Engineer: The target is a cytoplasmic protein from Myxococcota: MNASPAPPTPKLTGTDLLLDAHKHASKNRTEVEGSGRCACFFCFRSFPPTQIKSWIDADQTALCPLCGVDAVLGSNSSHRLDEGFLRKLNQHAFGARAKK

The starting minibinder is: MKEILRKMLEIMAIGPKDVDEFGRKLAELFKLYGDDELDREAKIIADPNVSLEELDKIEKNADEKGYFMIVSFVRIHKHYIKLRNQ

All structures and binding outcomes here are computed, and none is measured.

The first round is D35->Y + R75->A. Binder loop residue D35 has no steady target contact, while R75 in helix 5 rests on target I56 and forms a salt bridge with target D57. Does the variant bind more tightly than its parent, the starting design?

Analyst: No, less tightly by prediction, so the parent stays. The variant has no reliable pose. Losing the salt bridge is a plausible cause, but the two mutations can't be judged separately.

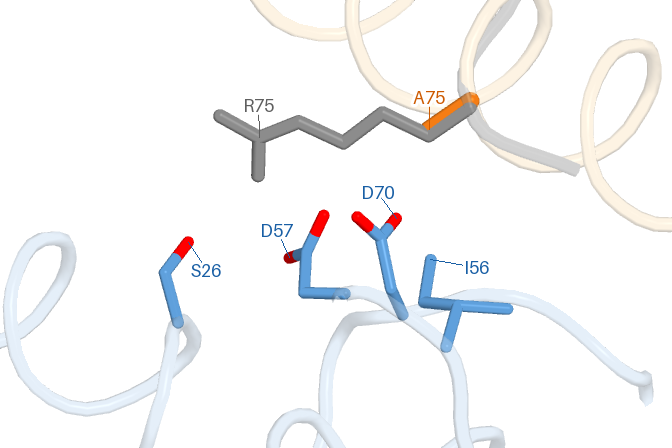
R75->A is overlaid on the parent's pose near target S26, I56, D57 and D70, with the old side chain gray, the new one orange and target residues blue. These views use one predicted model apiece and draw its polar contacts as dashes; the text follows the consensus of the predictions, so the two can differ.

Engineer: L9 in binder helix 1 lies against target F42. How does L9->R stack up against the parent?

Analyst: Ahead in predicted binding, so it becomes the parent. R9 still meets F42, and binder Y33 gains contact with target A96. Arginine's long stem may preserve the packing while its charged tip reaches water.

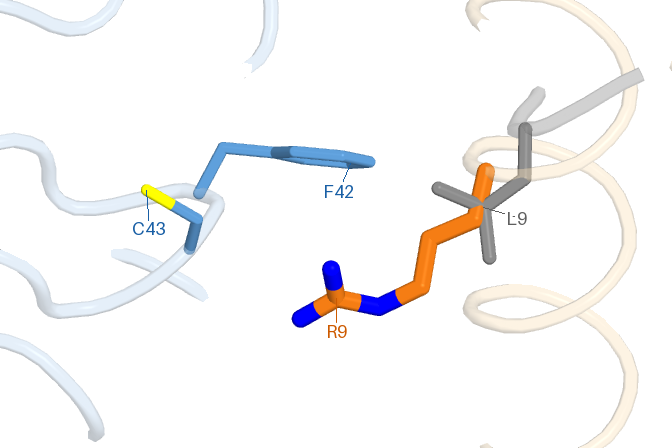
L9->R is shown beside target F42 and C43.

Engineer: S72 in binder helix 5 hydrogen-bonds to target D70. What's the verdict on S72->Y?

Analyst: Unfavorable: predicted binding is far weaker, and we keep serine. No dependable pose emerges. A bulky ring probably cannot fit where serine's small hydroxyl reaches D70.

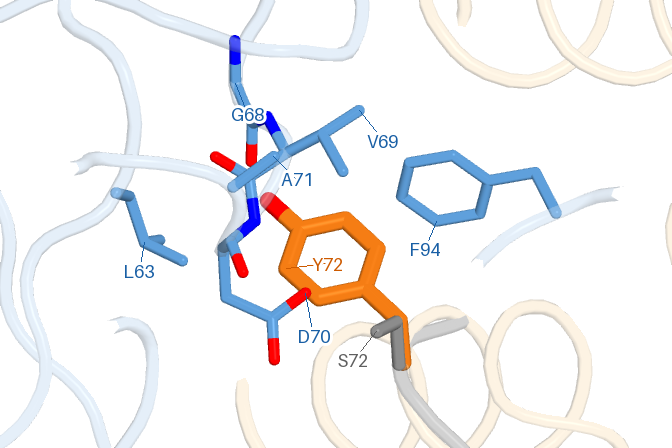
S72->Y is overlaid on the parent's pose among target L63, G68, V69, D70, A71 and F94.

Engineer: Binder I4 in helix 1 touches target A96, and binder F68 in helix 5 sits against target H22, H92 and A93. Is I4->R + F68->Y worth synthesizing for tighter binding?

Analyst: Probably not; computed binding looks unchanged, and the parent stands. Y68 keeps the same partners, while R4 leans on target R97, bringing like charges together. Binder Y67 gains target A98, and binder Y33 loses target A96. These shifts may offset each other.

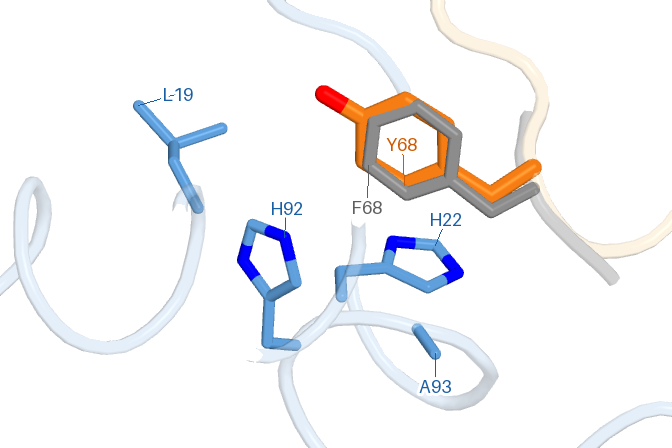
F68->Y is shown with target L19, H22, H92 and A93.

Engineer: Binder R75 now hydrogen-bonds to target S26, touches I56, and forms salt bridges with D57 and D70. Give me a call on R75->K: keep, cut or indifferent?

Analyst: Keep; predicted binding improves greatly, making this the parent. K75 lies against target I56 and D57 and retains the D57 salt bridge. The S26 and D70 links go, and binder I4 and Y33 lose target A96, so the contacts don't explain the gain. Perhaps lysine's smaller tip is easier to accommodate.

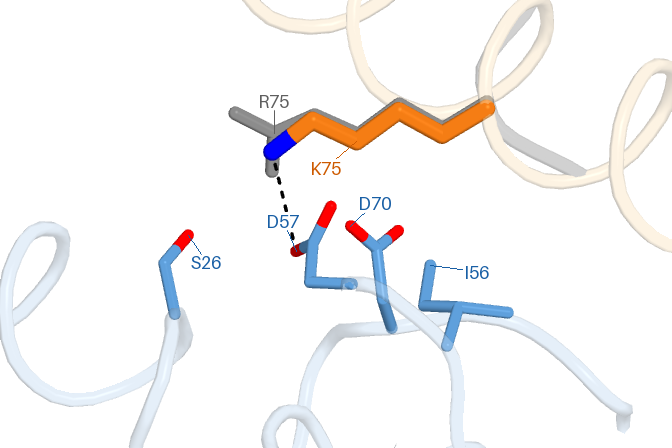
R75->K is shown with target S26, I56, D57 and D70.

Engineer: D36 in binder helix 3 makes no lasting target contact. Does D36->E bind more tightly than the parent?

Analyst: No, about as tightly in the prediction, so it isn't adopted. E36 also stays off the target, and a longer side chain of the same charge probably matters little there.

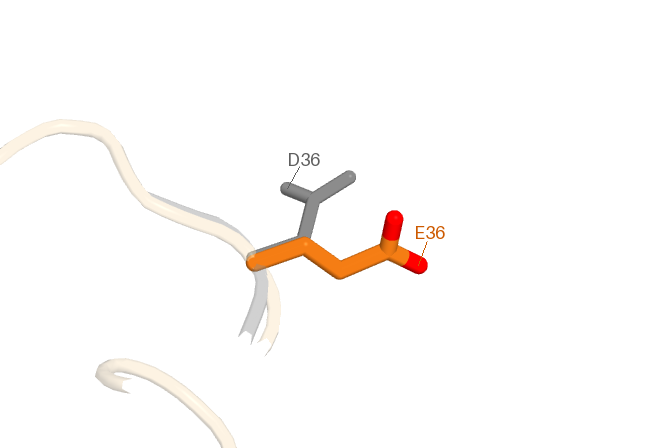
D36->E is shown with no target residue close enough to draw.

Engineer: Binder loop residue G66 only grazes target R97. How does G66->Q compare with the parent?

Analyst: Roughly level in modelled binding, so glycine stays. Q66 finds no steady partner, which may be why it adds little, although binder F73 picks up target F42.

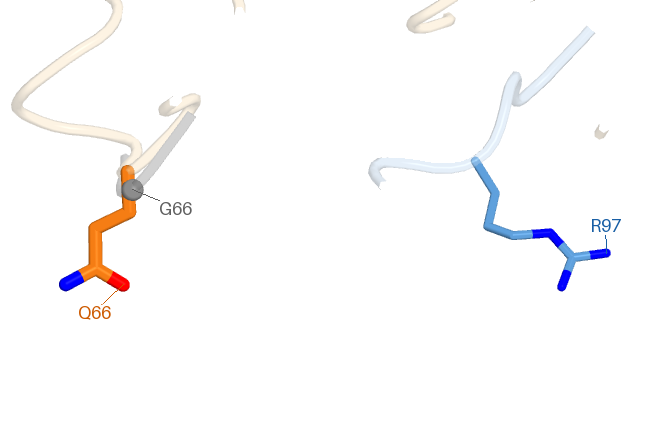
G66->Q is shown near target R97.

Engineer: Next is Y67->L + F68->Y + K75->R. Binder loop residue Y67 brushes target R97, F68 meets target H22, H92 and A93, and K75 engages target I56 and D57. What's the verdict?

Analyst: Unfavorable: weaker predicted binding, and none is carried forward. L67 still brushes R97, Y68 loses H92, and R75 keeps I56 and the salt bridge but no longer packs against D57. Given lysine's earlier advantage, I suspect the arginine, though this round doesn't isolate it.

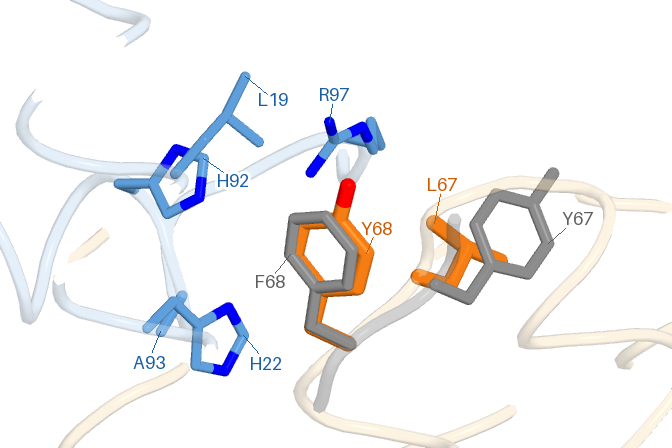
Y67->L + F68->Y is shown with target L19, H22, H92, A93 and R97.

Engineer: M8 in binder helix 1 nestles against target F42 and F94. Is M8->W worth making for tighter binding?

Analyst: No, it is expected to bind worse, so methionine stays. W8 keeps both partners and adds target V69. The rigid ring may fit this hydrophobic patch less comfortably than flexible methionine, despite touching more of it.

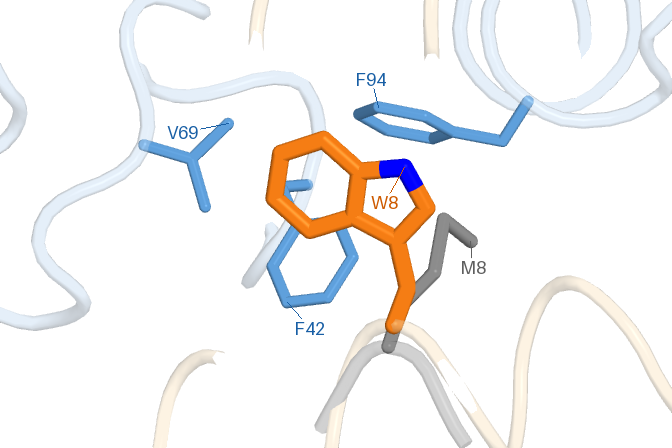
M8->W is shown with target F42, V69 and F94.

Engineer: Binder K75 rests on target I56 and pairs with D57. Keep, cut or indifferent on K75->D?

Analyst: Cut; computed binding worsens sharply. The variant can't be placed with confidence. Aspartate likely turns attraction to target D57 into repulsion, and offers less hydrocarbon to I56.

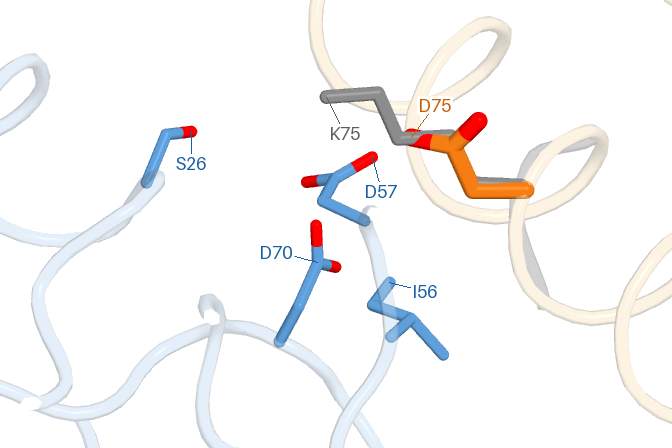
K75->D is overlaid on the parent's pose near target S26, I56, D57 and D70.

Engineer: Back to binder S72 and its hydrogen bond with target D70. Does S72->N bind more tightly than the parent?

Analyst: No, far less tightly by prediction, so serine remains. The pose is uncertain. Asparagine and tyrosine can both donate hydrogen bonds, so their results suggest that this spot also demands serine's size and geometry.

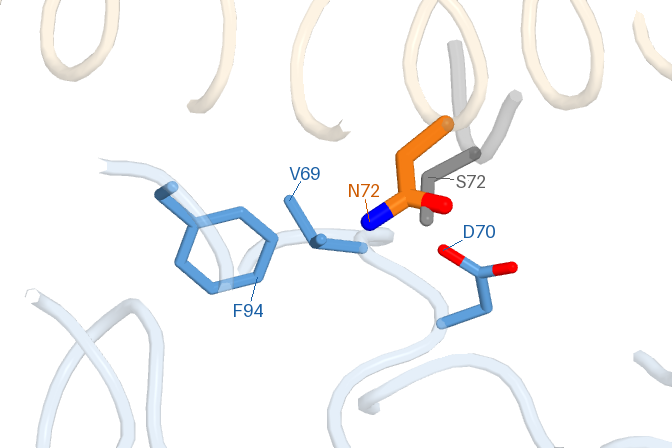
S72->N is shown with target V69, D70 and F94.

Engineer: M1, in the loop at the binder's N-terminus, touches target G95. How does M1->S stack up?

Analyst: Ahead on predicted binding, and it becomes the parent. S1 has no steady contact, but binder I4 regains target A96. A smaller first residue may let the start of helix 1 settle against the target.

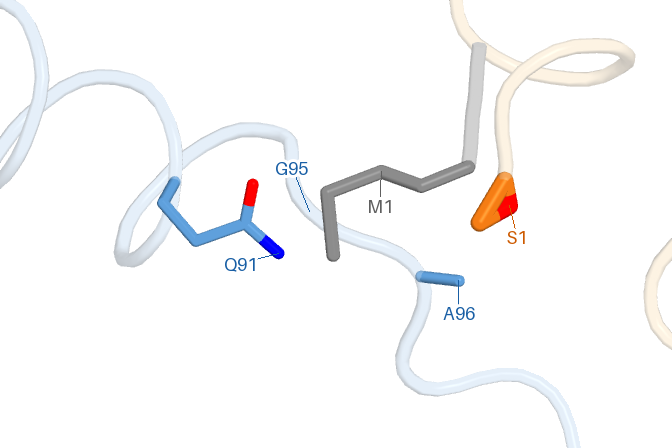
M1->S is shown near target Q91, G95 and A96.

Engineer: Binder F68 still meets target H22, H92 and A93, and K75 still engages target I56 and D57. What's the verdict on F68->Y + K75->R?

Analyst: Unfavorable: much weaker modelled binding, so the parent holds. Y68 keeps its partners. R75 retains I56 and the salt bridge without packing against D57, and binder I76 loses target V69. Arginine again seems the likelier cause.

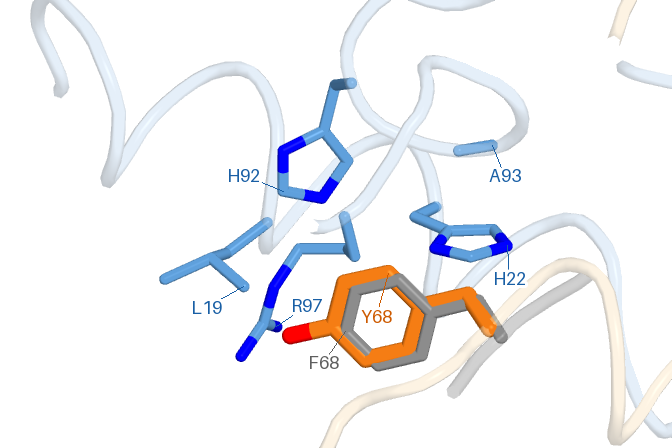
F68->Y is shown among target L19, H22, H92, A93 and R97.

Engineer: Then take F68->Y alone, starting from those same contacts with target H22, H92 and A93. Is it worth synthesizing?

Analyst: Probably not; predicted binding looks unchanged, and phenylalanine stays. Y68 keeps only H22, while binder L5 gains target F94. Either ring seems acceptable, which points to K75->R as the main liability in the previous round.

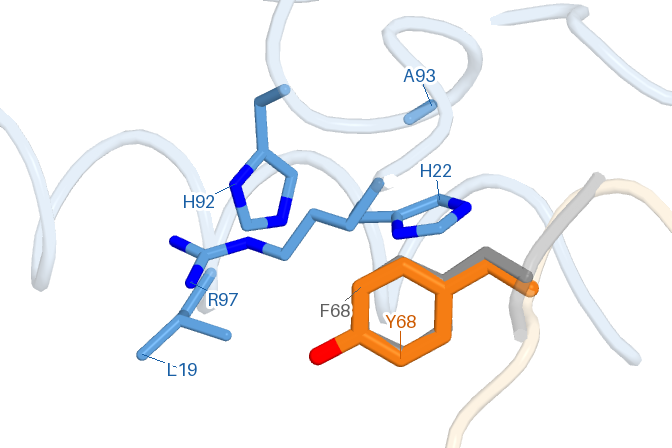
F68->Y is shown beside target L19, H22, H92, A93 and R97.

Engineer: A42 in binder helix 3 has no stable contact with the target. What's your call on A42->S?

Analyst: Indifferent; computed binding is flat, so we retain alanine. Serine makes no steady contact either, and is probably too far away to matter.

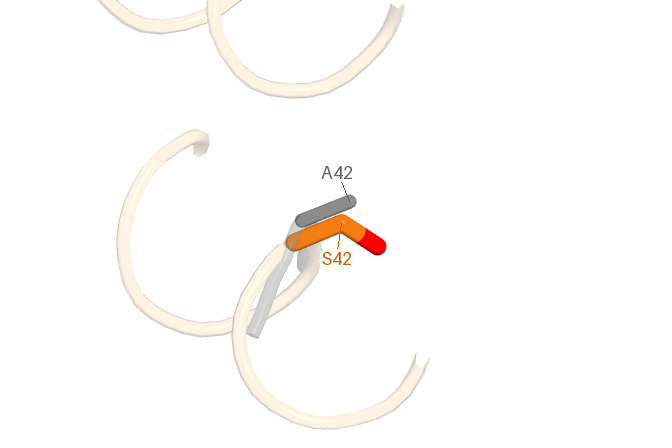
A42->S is shown with no target residue within drawing range.

Engineer: Binder K75 engages target I56 and D57, and H79, a turn further along binder helix 5, also rests on I56. Does K75->R + H79->F tighten binding?

Analyst: No, it is predicted to bind far less tightly, and both are dropped. There is no trustworthy pose to inspect. Arginine is already suspect, so the effect of phenylalanine itself remains unknown.

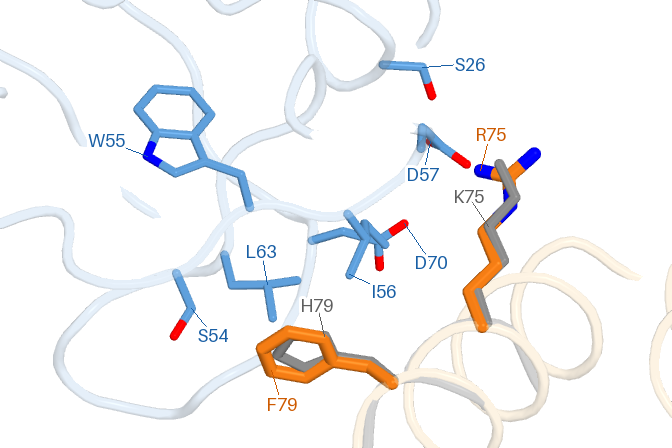
K75->R + H79->F is overlaid on the parent's pose near target S26, S54, W55, I56, D57, L63 and D70.

Engineer: L32 in binder helix 2 skims target A98 and K100, and binder loop residue G34 just reaches target K99. How does L32->Y + G34->N compare with the parent?

Analyst: Ahead in modelled binding, so this is the new parent. Neither Y32 nor N34 holds a steady target contact. The contacts leave the gain unexplained, and neither mutation can take sole credit.

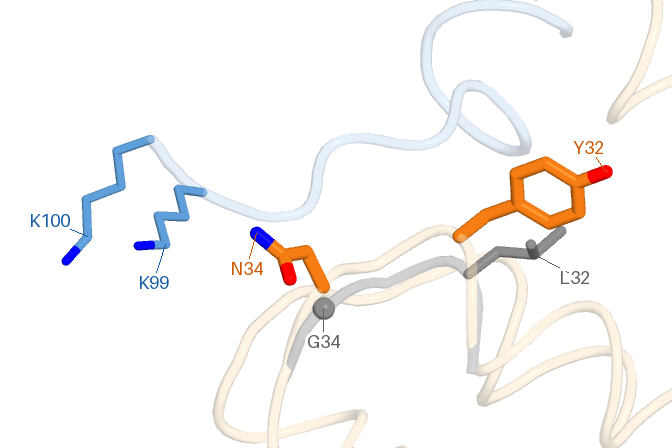
L32->Y + G34->N is shown near target K99 and K100.

Engineer: Now N34->G + D36->E + M69->G. Binder N34 and D36 have no steady target partners. M69 in binder helix 5 lies against target F94, and its backbone hydrogen-bonds to that of target A93. What's the verdict?

Analyst: Favorable: stronger predicted binding, and all three are carried forward. G34 and E36 stay off the target. G69 keeps the backbone bond but gives up F94, which binder L5 now touches. Removing the side chain may let F94 settle against helix 1. D36->E was neutral earlier, but M69->G is never tried alone, so this remains an inference.

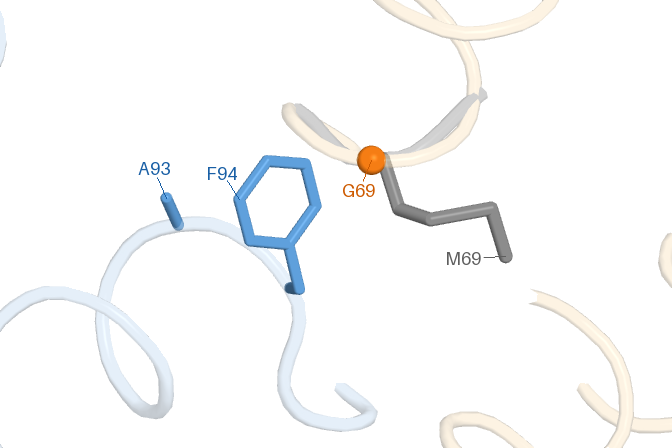
M69->G is shown with target A93 and F94.

Engineer: Which design ranks best overall?

Analyst: That last variant, whose sequence is: SKEILRKMREIMAIGPKDVDEFGRKLAELFKYYGDEELDREAKIIADPNVSLEELDKIEKNADEKGYFGIVSFVKIHKHYIKLRNQ

Relative to the start it carries M1->S + L9->R + L32->Y + D36->E + M69->G + R75->K, with position 34 back at glycine. Its predicted binding is far better, and its interface is modelled with confidence.

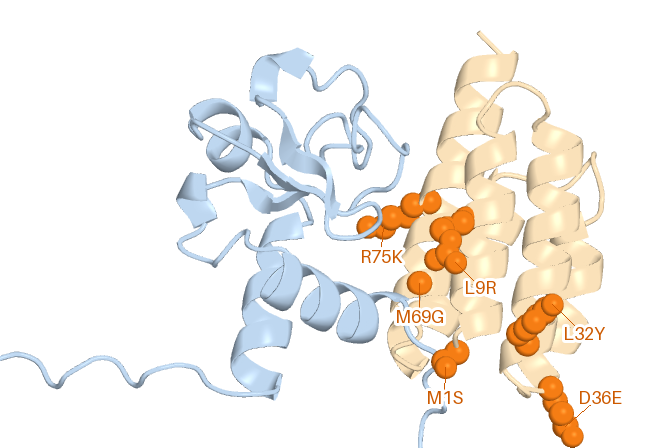
The final complex is shown with the target pale blue, the binder pale orange and side chains that differ from the start as orange spheres.

Engineer: What does this target want from a binder?

Analyst: The predictions favor hydrophobic packing from helices 1 and 5 around precisely placed polar contacts. Binder L5, M8, M12, F73 and I76 cover the patch formed by target F42, V69 and F94, with arginine preferred over leucine at binder position 9 beside F42. Binder I4 and Y67 meet target A96 and A98, and binder H79 rests on target I56 and L63. At binder position 68, either phenylalanine or tyrosine suits target H22.

For the polar contacts, they favor a small serine at binder position 72 to hydrogen-bond with target D70, and lysine at 75 to lie along target I56 and pair with D57. Binder position 69 bonds to target A93 through its backbone, so glycine can serve.

They argue against larger residues such as tyrosine or asparagine at 72, an acid or even arginine at 75, and tryptophan at 8. Conservative swaps away from the interface, at binder positions 36 and 42, are expected to do little on their own.